The target, an EthD family reductase from Rhodococcus: MHTLMVLYGQPTDPDQFREYYQNTHLSIAHKLPGVRASRHSVNLAAAEGESPFIAVFEADFDSAEAMAEALSSPEGAEAVADLPNFATGGVQIVHFAAVVS

The starting antibody Fv, numbered sequentially along each chain: VH: DVQLQESGPSLVKPSQTLSLTCSVTGDFFFFNFWSWIRKFPGNRLEYMGYVGFFGKKKYNPSLKSRISITRDTSKNQYYLDLNSVTTEDTATYYCANYIAEYWGQGTLVTVSA VL: DIVLTQSPATLSVTPGNSVSLSCRASQSVGDYLHWYQQKSHESPRLLIKYASERASGIPSRFRGRGRGTRFRLSINSVETEDFGMYFCQQHRRGLVTFGGGTKLEIK

Predicted starting complex, target first:
């Protein structure tokens, strides 16, 4: 199992970010092919102080290859092209082999 | 917003390699897939291929043995190398994102002796 | 590869009249079809994304419709700045492909 994680930095307008994400971007992101499970939050809290990130999206794939194919698909291209419409705080993308303990 | 600008030679001799650079400004360089597209005399557009993160790239099969598209994230640049050019490679070359929502200004490259 | 067939190849129109341009795909592309305008000596300009969404800054006289294999671009009340080439593009299947274009010219 391989997981894609997208972290969204604090935007210039958090209310606009949450509204756009929930009403527009999330439906685009759910079109990604090969996703076994996904989850998100638009209300991240830090252990102390304010979170450096407003939101997170995670998606699980069968393999790193399946993830790479999803990101290079038309659906993946649509999702990336949509980021400038709301993600004024930028994004960080990481991925990892998920280990269940 | 994303802005793209092509640079490179405007004249290349047959059998040489055509090398172009695209400079990208704006957000999200790493996360995008970046492409080269050319327009021939007579207004036919040809998608040449793309390069993205995780080593993903794909080339037009008609160009596969001659084309290389690479990128340098530290410079926000990506590149076209087209080997063994002929006069049939004379075209205006554009950089663009993967699905061509953002385009550069274009650069005319003439291949002649 | 998906072949996009645009028709007509050339369309002559008097400013103020309306026109409709056709793009047909050899296989279904869903709504993953963009329309572009290209004037002489300029880069292609995105007009319509995803078959029907106008790109930012595009006047409302441009309208796209269609899904699957048949698509149309309508221009209500053509203005003199609208003359030039129009292309469709798909990115649903395989490598991205473009149609052969329709030249919109003054009658």
């Amino acid at each position: 199992m391989h997981t894609l994680m997208v972290l969204y930095g604090q935007p210039t307008d958090p209310d606009q970010f949450r509204e756009y994400y929930q009403n527009t971007h999330l439906s685009i992101a759910h079109k990604l092919p090969g996703v076994r499970a996904s989850r998100h939050s638009v209300n991240l809290a830090a252990a102390e102080g304010e979170s450096p990130f407003i939101a997170v999206f995670e998606a699980d794939f069968d393999s790193a290859e399946a993830m790479a194919e999803a990101l290079s698909s038309p659906e993946g291209a649509e999702a990336v092209a949509d980021l400038p419409n709301f993600a004024t705080g930028g994004v960080q993308i990481v991925h990892f082999a998920a280990v269940v303990s | 917003d994303v802005q793209l600008q092509e640079s490179g030679p405007s004249l290349v001799k047959p059998s040489q390699t055509l090398s172009l650079t695209c400079s990208v400004t704006g957000d999200f360089f790493f996360f995008n897939f970046w492409s080269w597209i050319r327009k021939f005399p007579g207004n036919r557009l040809e998608y040449m291929g793309y390069v993205g993160f995780f080593g993903k790239k794909k080339y037009n099969p008609s160009l596969k043995s001659r084309i290389s598209i690479t990128r340098d994230t530290s410079k926000n640049q990506y590149y076209l190398d087209l080997n063994s050019v002929t006069t049939e490679d004379t075209a205006t070359y554009y950089c663009a994102n993967y699905i061509a929502e953002y385009w550069g200004q274009g650069t005319l490259v003439t291949v002649s002796a | 590869d998906i072949v996009l067939t645009q028709s007509p190849a050339t369309l002559s129109v008097t400013p103020g009249n309306s026109v409709s341009l056709s793009c047909r795909a050899s296989q279904s592309v869903g709504d993953y079809l963009h329309w572009y305008q290209q004037k002489s000596h300029e880069s292609p300009r995105l007009l319509i994304k995803y078959a029907s969404e106008r790109a930012s800054g595009i006047p409302s006289r441009f309208r796209g419709r269609g899904r699957g294999t048949r698509f149309r671009l309508s221009i209500n009340s053509v203005e003199t700045e609208d003359f030039g080439m129009y292309f469709c593009q798909q990115h649903r299947r395989g490598l991205v492909t473009f149609g052969g274009g329709t030249k919109l010219e003054i009658k």

The site spanned the target's helical stretch from M67 to P84 and the strand carrying V91, I93 and H95. VH faced mostly hydrophobic side chains, while VL faced P74, E75 and E78. All structures were predicted, and each outcome was inferred from the modelled interface, not measured. Each mutant was built on and compared with the template, the best design up to that point.

The first mutant combined VH F53T, VH Y98N and VL R92K. VH F53 had rested on target L71, VH Y98 had touched target A77 and hydrogen-bonded to the S72 backbone, and VL R92 had formed a salt bridge with target E75. It ranked lower. No reliable binding geometry emerged; replacing both aromatic rings with small polar groups may have removed too much packing surface.

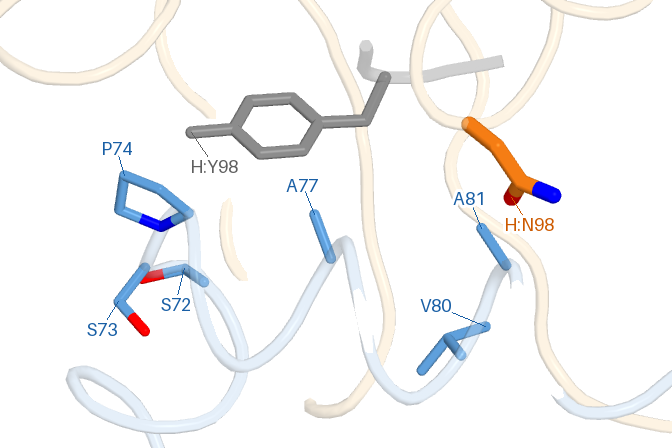
VH Y98N overlaid on the template's pose near target S72, A77 and V80, with the old side chain gray, the new one orange and target residues blue. Each close-up shows one of several predicted models, with close polar atoms joined by dashes; a bond that most other predictions lack is treated as absent in the text.

Next came VH F31I and VL D31R. The phenylalanine had lain along target V91, Q92 and I93, and the aspartate had no consistent partner. Predicted binding was stronger, and both swaps were kept. VH I31 nestled among target V80, L83 and I93, while VL R31 paired with target E78 despite the like charge of target K31 nearby. Better hydrophobic fit, charge complementarity or both could explain the gain.

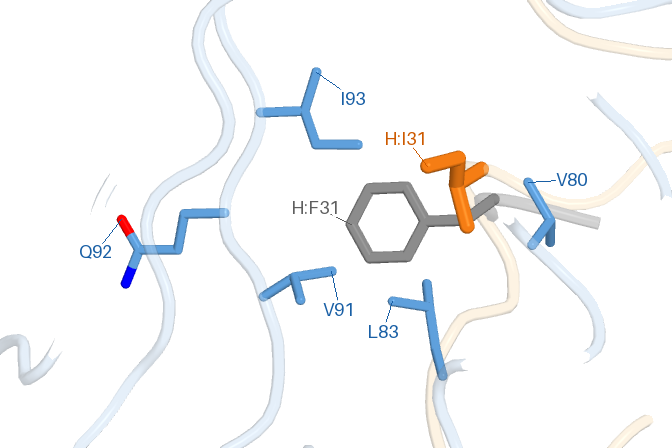
VH F31I beside target V80, L83, V91, Q92 and I93.

VH N32Y, F33H and E101V were tried together. N32 had grazed target V80, F33 had covered target L71 and S72, and E101 had brushed target A81. The ranking was essentially unchanged, and the template stayed. VH Y32 leaned on target V80 and VH H33 hydrogen-bonded to target S72, but the L71 contact from position 33 went and VH V101 found no partner. Gains and losses may have cancelled.

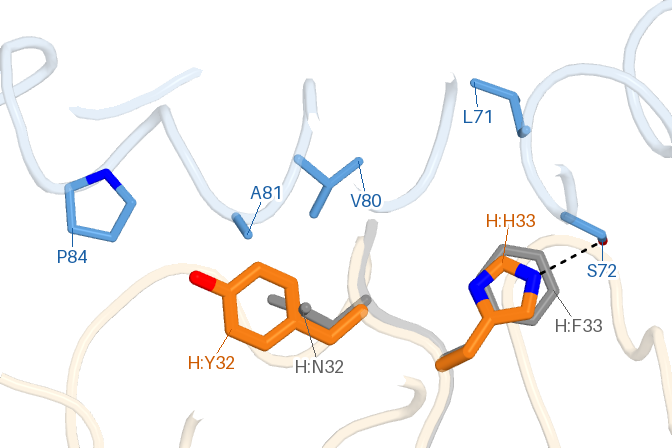
VH F33H and N32Y near target L71, S72 and V80.

Another mutant made VH F29I, I31Y and N32F, all in CDR-H1. F29 had made no lasting contact, I31 had sat against target V80, L83 and I93, and N32 had skimmed target V80. It came out behind in the prediction. VH Y31 hydrogen-bonded to the target I93 backbone and VH F32 reached target V80 and I93, yet VH F28 lost target P84, A87 and G90. The added bulk probably drew the loop away from that patch.

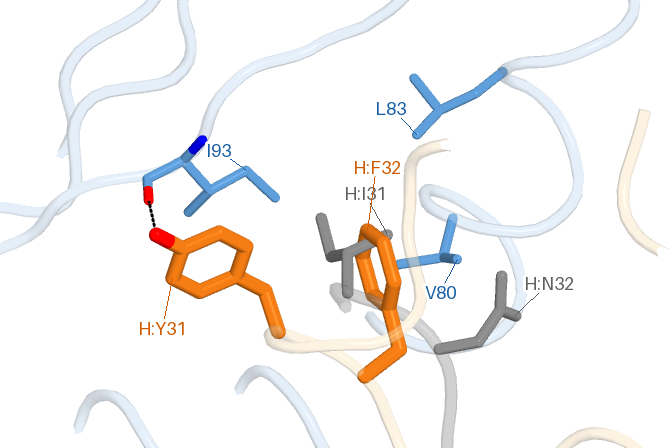
VH I31Y and N32F with target V80, L83 and I93.

VH F28I was paired with VL R92L. The phenylalanine had spread across target L83, P84, A87, G90 and V91, and the arginine had bridged to target E75. The result was a predicted loss. VH I28 no longer held the target, and VL L92 only grazed target P74. Isoleucine seemingly lacked the ring's reach, although the missing salt bridge could also have mattered.

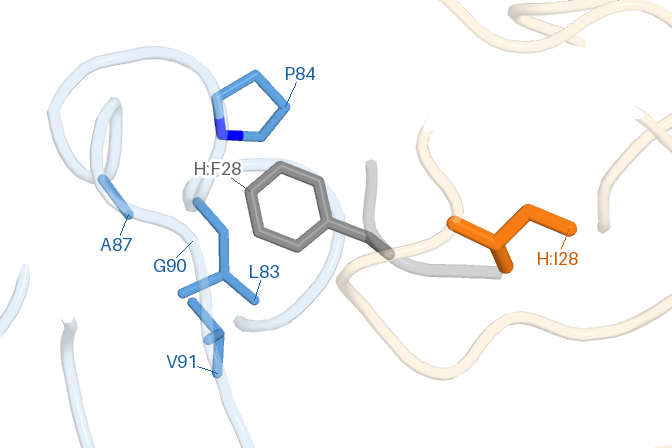
VH F28I with target L83, P84, A87, G90 and V91.

VH F33R and I99P replaced a ring lying on target L71 and S72 and a CDR-H3 side chain touching target A77. This mutant ranked higher and became the template. VH R33 hydrogen-bonded to the backbone of target S72 and S73, while VH P99 made no regular contact and VH K56 lost its salt bridge to target E69. Arginine suits exposed backbone carbonyls, and proline may have stiffened its loop; their contributions were not separated.

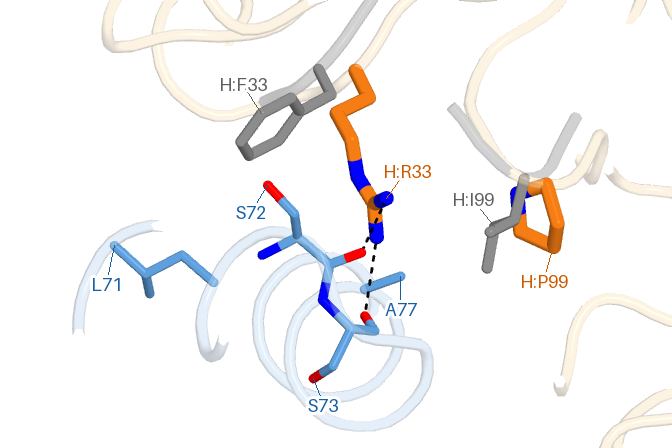
VH F33R and I99P near target L71, S72, S73 and A77.

VL R31P and Y50F both altered partners of target E78, which the arginine had held by charge and the tyrosine by packing. Predicted binding was much weaker, and the model could not place the antibody with confidence. Removing a positive charge and a hydroxyl plausibly left the glutamate poorly accommodated, and proline may have distorted CDR-L1.

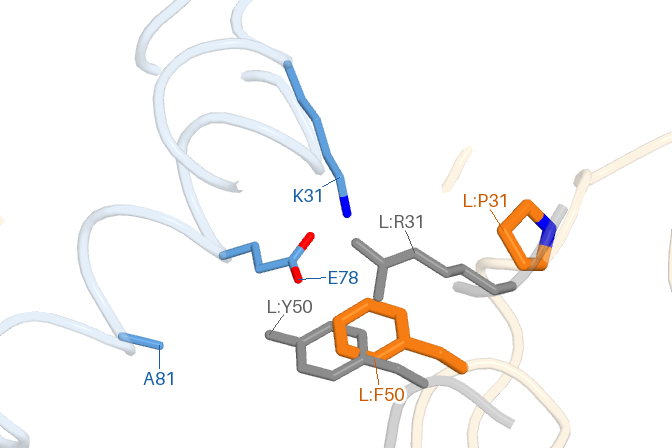
VL Y50F and R31P near target K31, E78 and A81.

VL Y32V was combined with VL R92L. The tyrosine had covered target P74 and E75 and hydrogen-bonded to E78, while the arginine had paired with target E75. This mutant fell far behind in the prediction, with no dependable docking. Small or aliphatic side chains probably could not replace a broad ring and a charged partner on this acidic face.

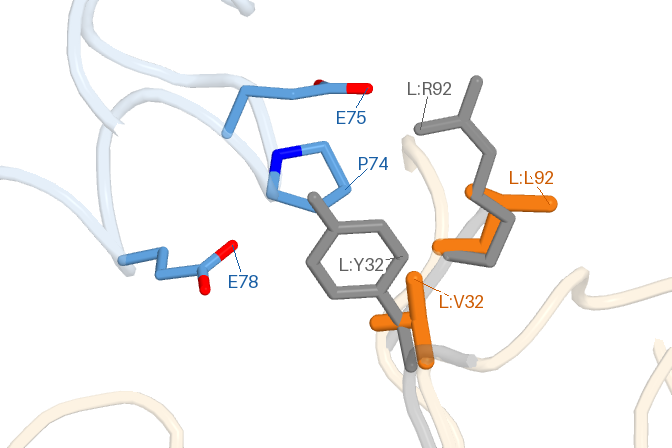
VL Y32V and R92L overlaid on the template's pose beside target P74, E75 and E78.

VH R33H, K56I and K58Y followed. R33 had bonded to the target S72 and S73 backbone, K56 had brushed target A68 and S72, and K58 had no stable partner. Together the swaps were expected to hurt. VH H33 bonded to the target L71 backbone instead, VH I56 touched that leucine, and VH Y58 stayed unengaged. Histidine may have been too short to reproduce arginine's bonds.

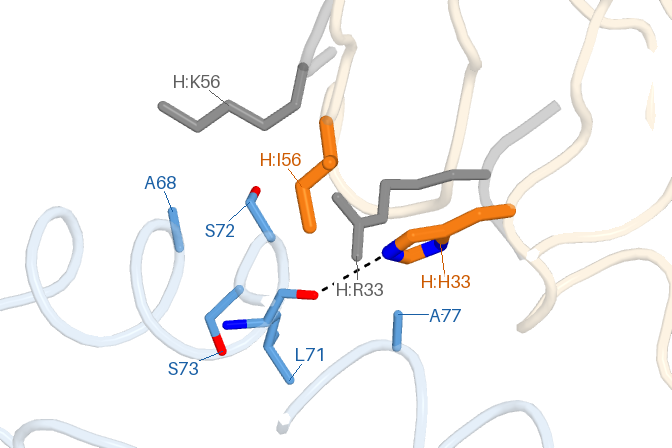
VH R33H and K56I near target L71, S72 and S73.

The next mutant carried VL Y32W, H91S and R92D. Y32 had contacted target P74, E75 and E78, H91 had skimmed target P74, and R92 had bridged to target E75. It gave a predicted gain, and all three swaps were carried forward. VL W32 lay across the same residues as the tyrosine, while VL S91 and D92 grazed target P74. Neighbouring VL R93 took over the E75 salt bridge, which may explain why an acidic residue was tolerated at 92. Tryptophan's larger face may also have helped.

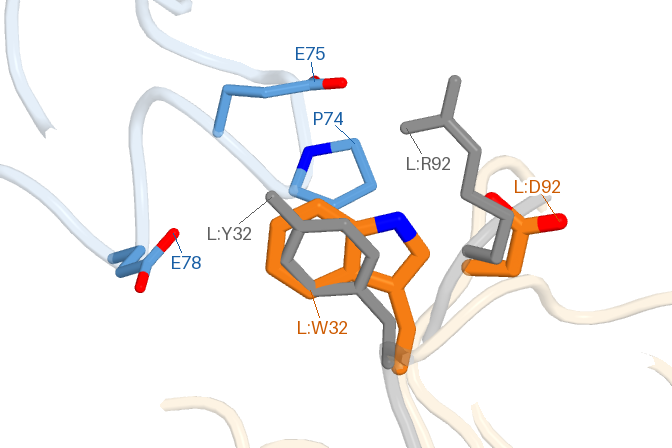
VL Y32W and R92D with target P74, E75 and E78.

VH K58R and A100R changed two positions that had not engaged the target consistently. The mutant ranked far lower. The arginines formed salt bridges, VH R58 with target E69 and VH R100 with target E78, but the antibody moved and VH F28 lost target L83, P84 and A87. The new charge pairs apparently did not repay that lost packing.

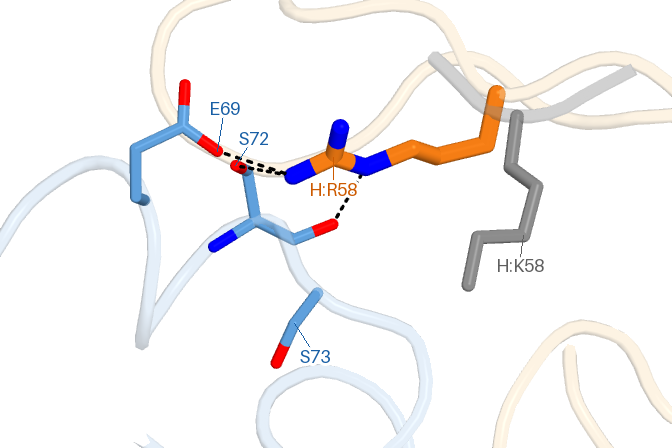
VH K58R near target E69, S72 and S73, with the old binder overlaid on the new pose.

VH N32Q, K56I and K58R altered residues at the margins: N32 had grazed target V80, K56 had grazed target S72, and K58 had no fixed partner. Predicted binding weakened. The replacements behaved much like the originals, although VH F30 lost contact with target V91. The contacts explained little here.

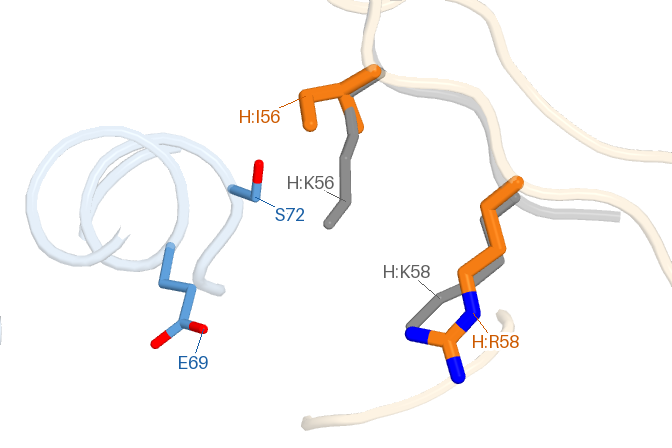
VH K56I and K58R near target E69 and S72.

VH N32Q was then paired with VH A100R, changing the light contact with target V80 and the unengaged alanine. The predicted loss was large, and no trustworthy complex was modelled. Arginine may have been too bulky for this CDR-H3 position.

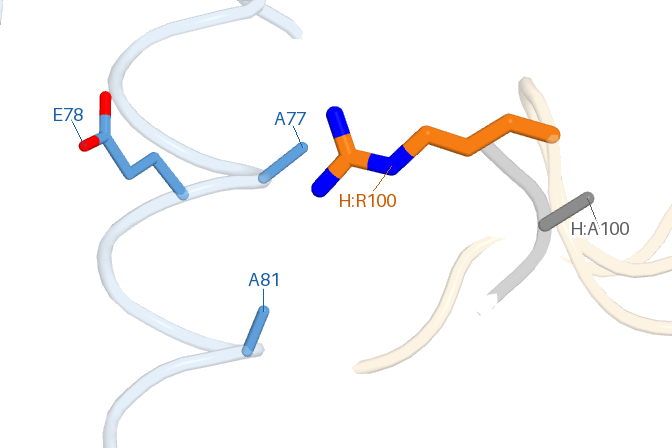
VH A100R near target A77, E78 and A81.

A related mutant combined VH N32Q and A100R with VH K56I, whose lysine had brushed target S72. It ranked much lower. VH I56 reached target A68 and VH R100 found no partner, while the antibody settled differently and VH F28 lost target L83, A87 and G90. Every mutant containing VH A100R had fared far worse, making it the likely cause, though it was never tested alone.

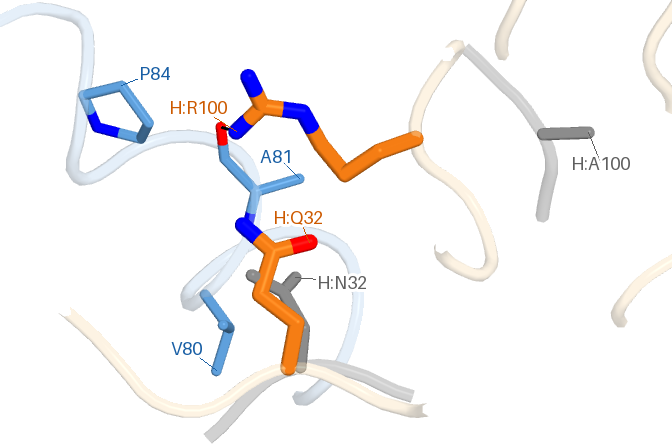
VH N32Q and A100R near target V80, A81 and P84.

VH G52Q and K56I were combined with VL V96Y. Neither the glycine nor the valine had held the target, and the lysine had only skimmed target S72. This mutant came out ahead in the prediction, and its swaps were kept. VH Q52 lightly touched target L71 and V80, VH I56 rested on target L71 and S72, and VL Y96 stayed unengaged; VH R33 lost its bond to target S73. Fuller coverage of L71 may have helped, but VH K56I had also appeared in lower-ranked mutants and could not take the credit alone.

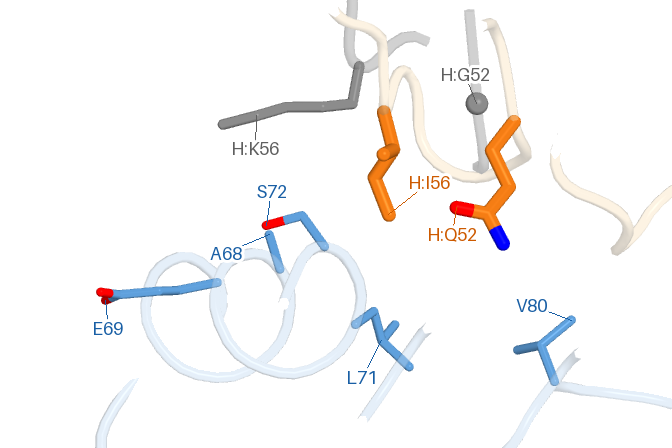
VH K56I and G52Q near target L71, S72 and V80.

That mutant was the best overall, ranking far above the start with a confidently predicted interface. It carried VH F31I, F33R, G52Q, K56I and I99P, and VL D31R, Y32W, H91S, R92D and V96Y.

Its sequences: VH: DVQLQESGPSLVKPSQTLSLTCSVTGDFFFINRWSWIRKFPGNRLEYMGYVQFFGIKKYNPSLKSRISITRDTSKNQYYLDLNSVTTEDTATYYCANYPAEYWGQGTLVTVSA VL: DIVLTQSPATLSVTPGNSVSLSCRASQSVGRWLHWYQQKSHESPRLLIKYASERASGIPSRFRGRGRGTRFRLSINSVETEDFGMYFCQQSDRGLYTFGGGTKLEIK

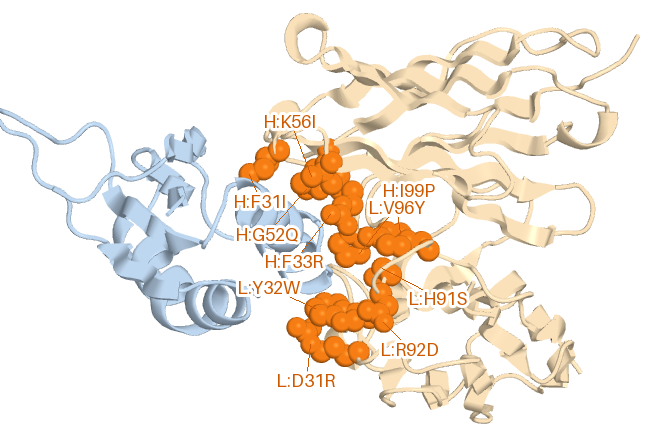
The whole final complex, with the target pale blue, the binder pale orange and side chains that differ from the start as orange spheres.

The predictions favored broad hydrophobic coverage from VH: an aromatic F28 over target L83, P84, A87, G90 and V91, a compact I31 among target V80, L83 and I93, and F53 and F54 around target L71 and I93. At the target S72 backbone they favored a long hydrogen-bond donor, VH R33, with VH Y98 nearby on target A77. The face formed by target P74, E75 and E78 suited the aromatic VL W32 and Y50 and the positive VL R31. They disfavored combinations that shrank these rings, crowded VH 31 and 32 with aromatics, or put arginine at VH 100. New polar contacts did not compensate when VH F28 slipped off its patch.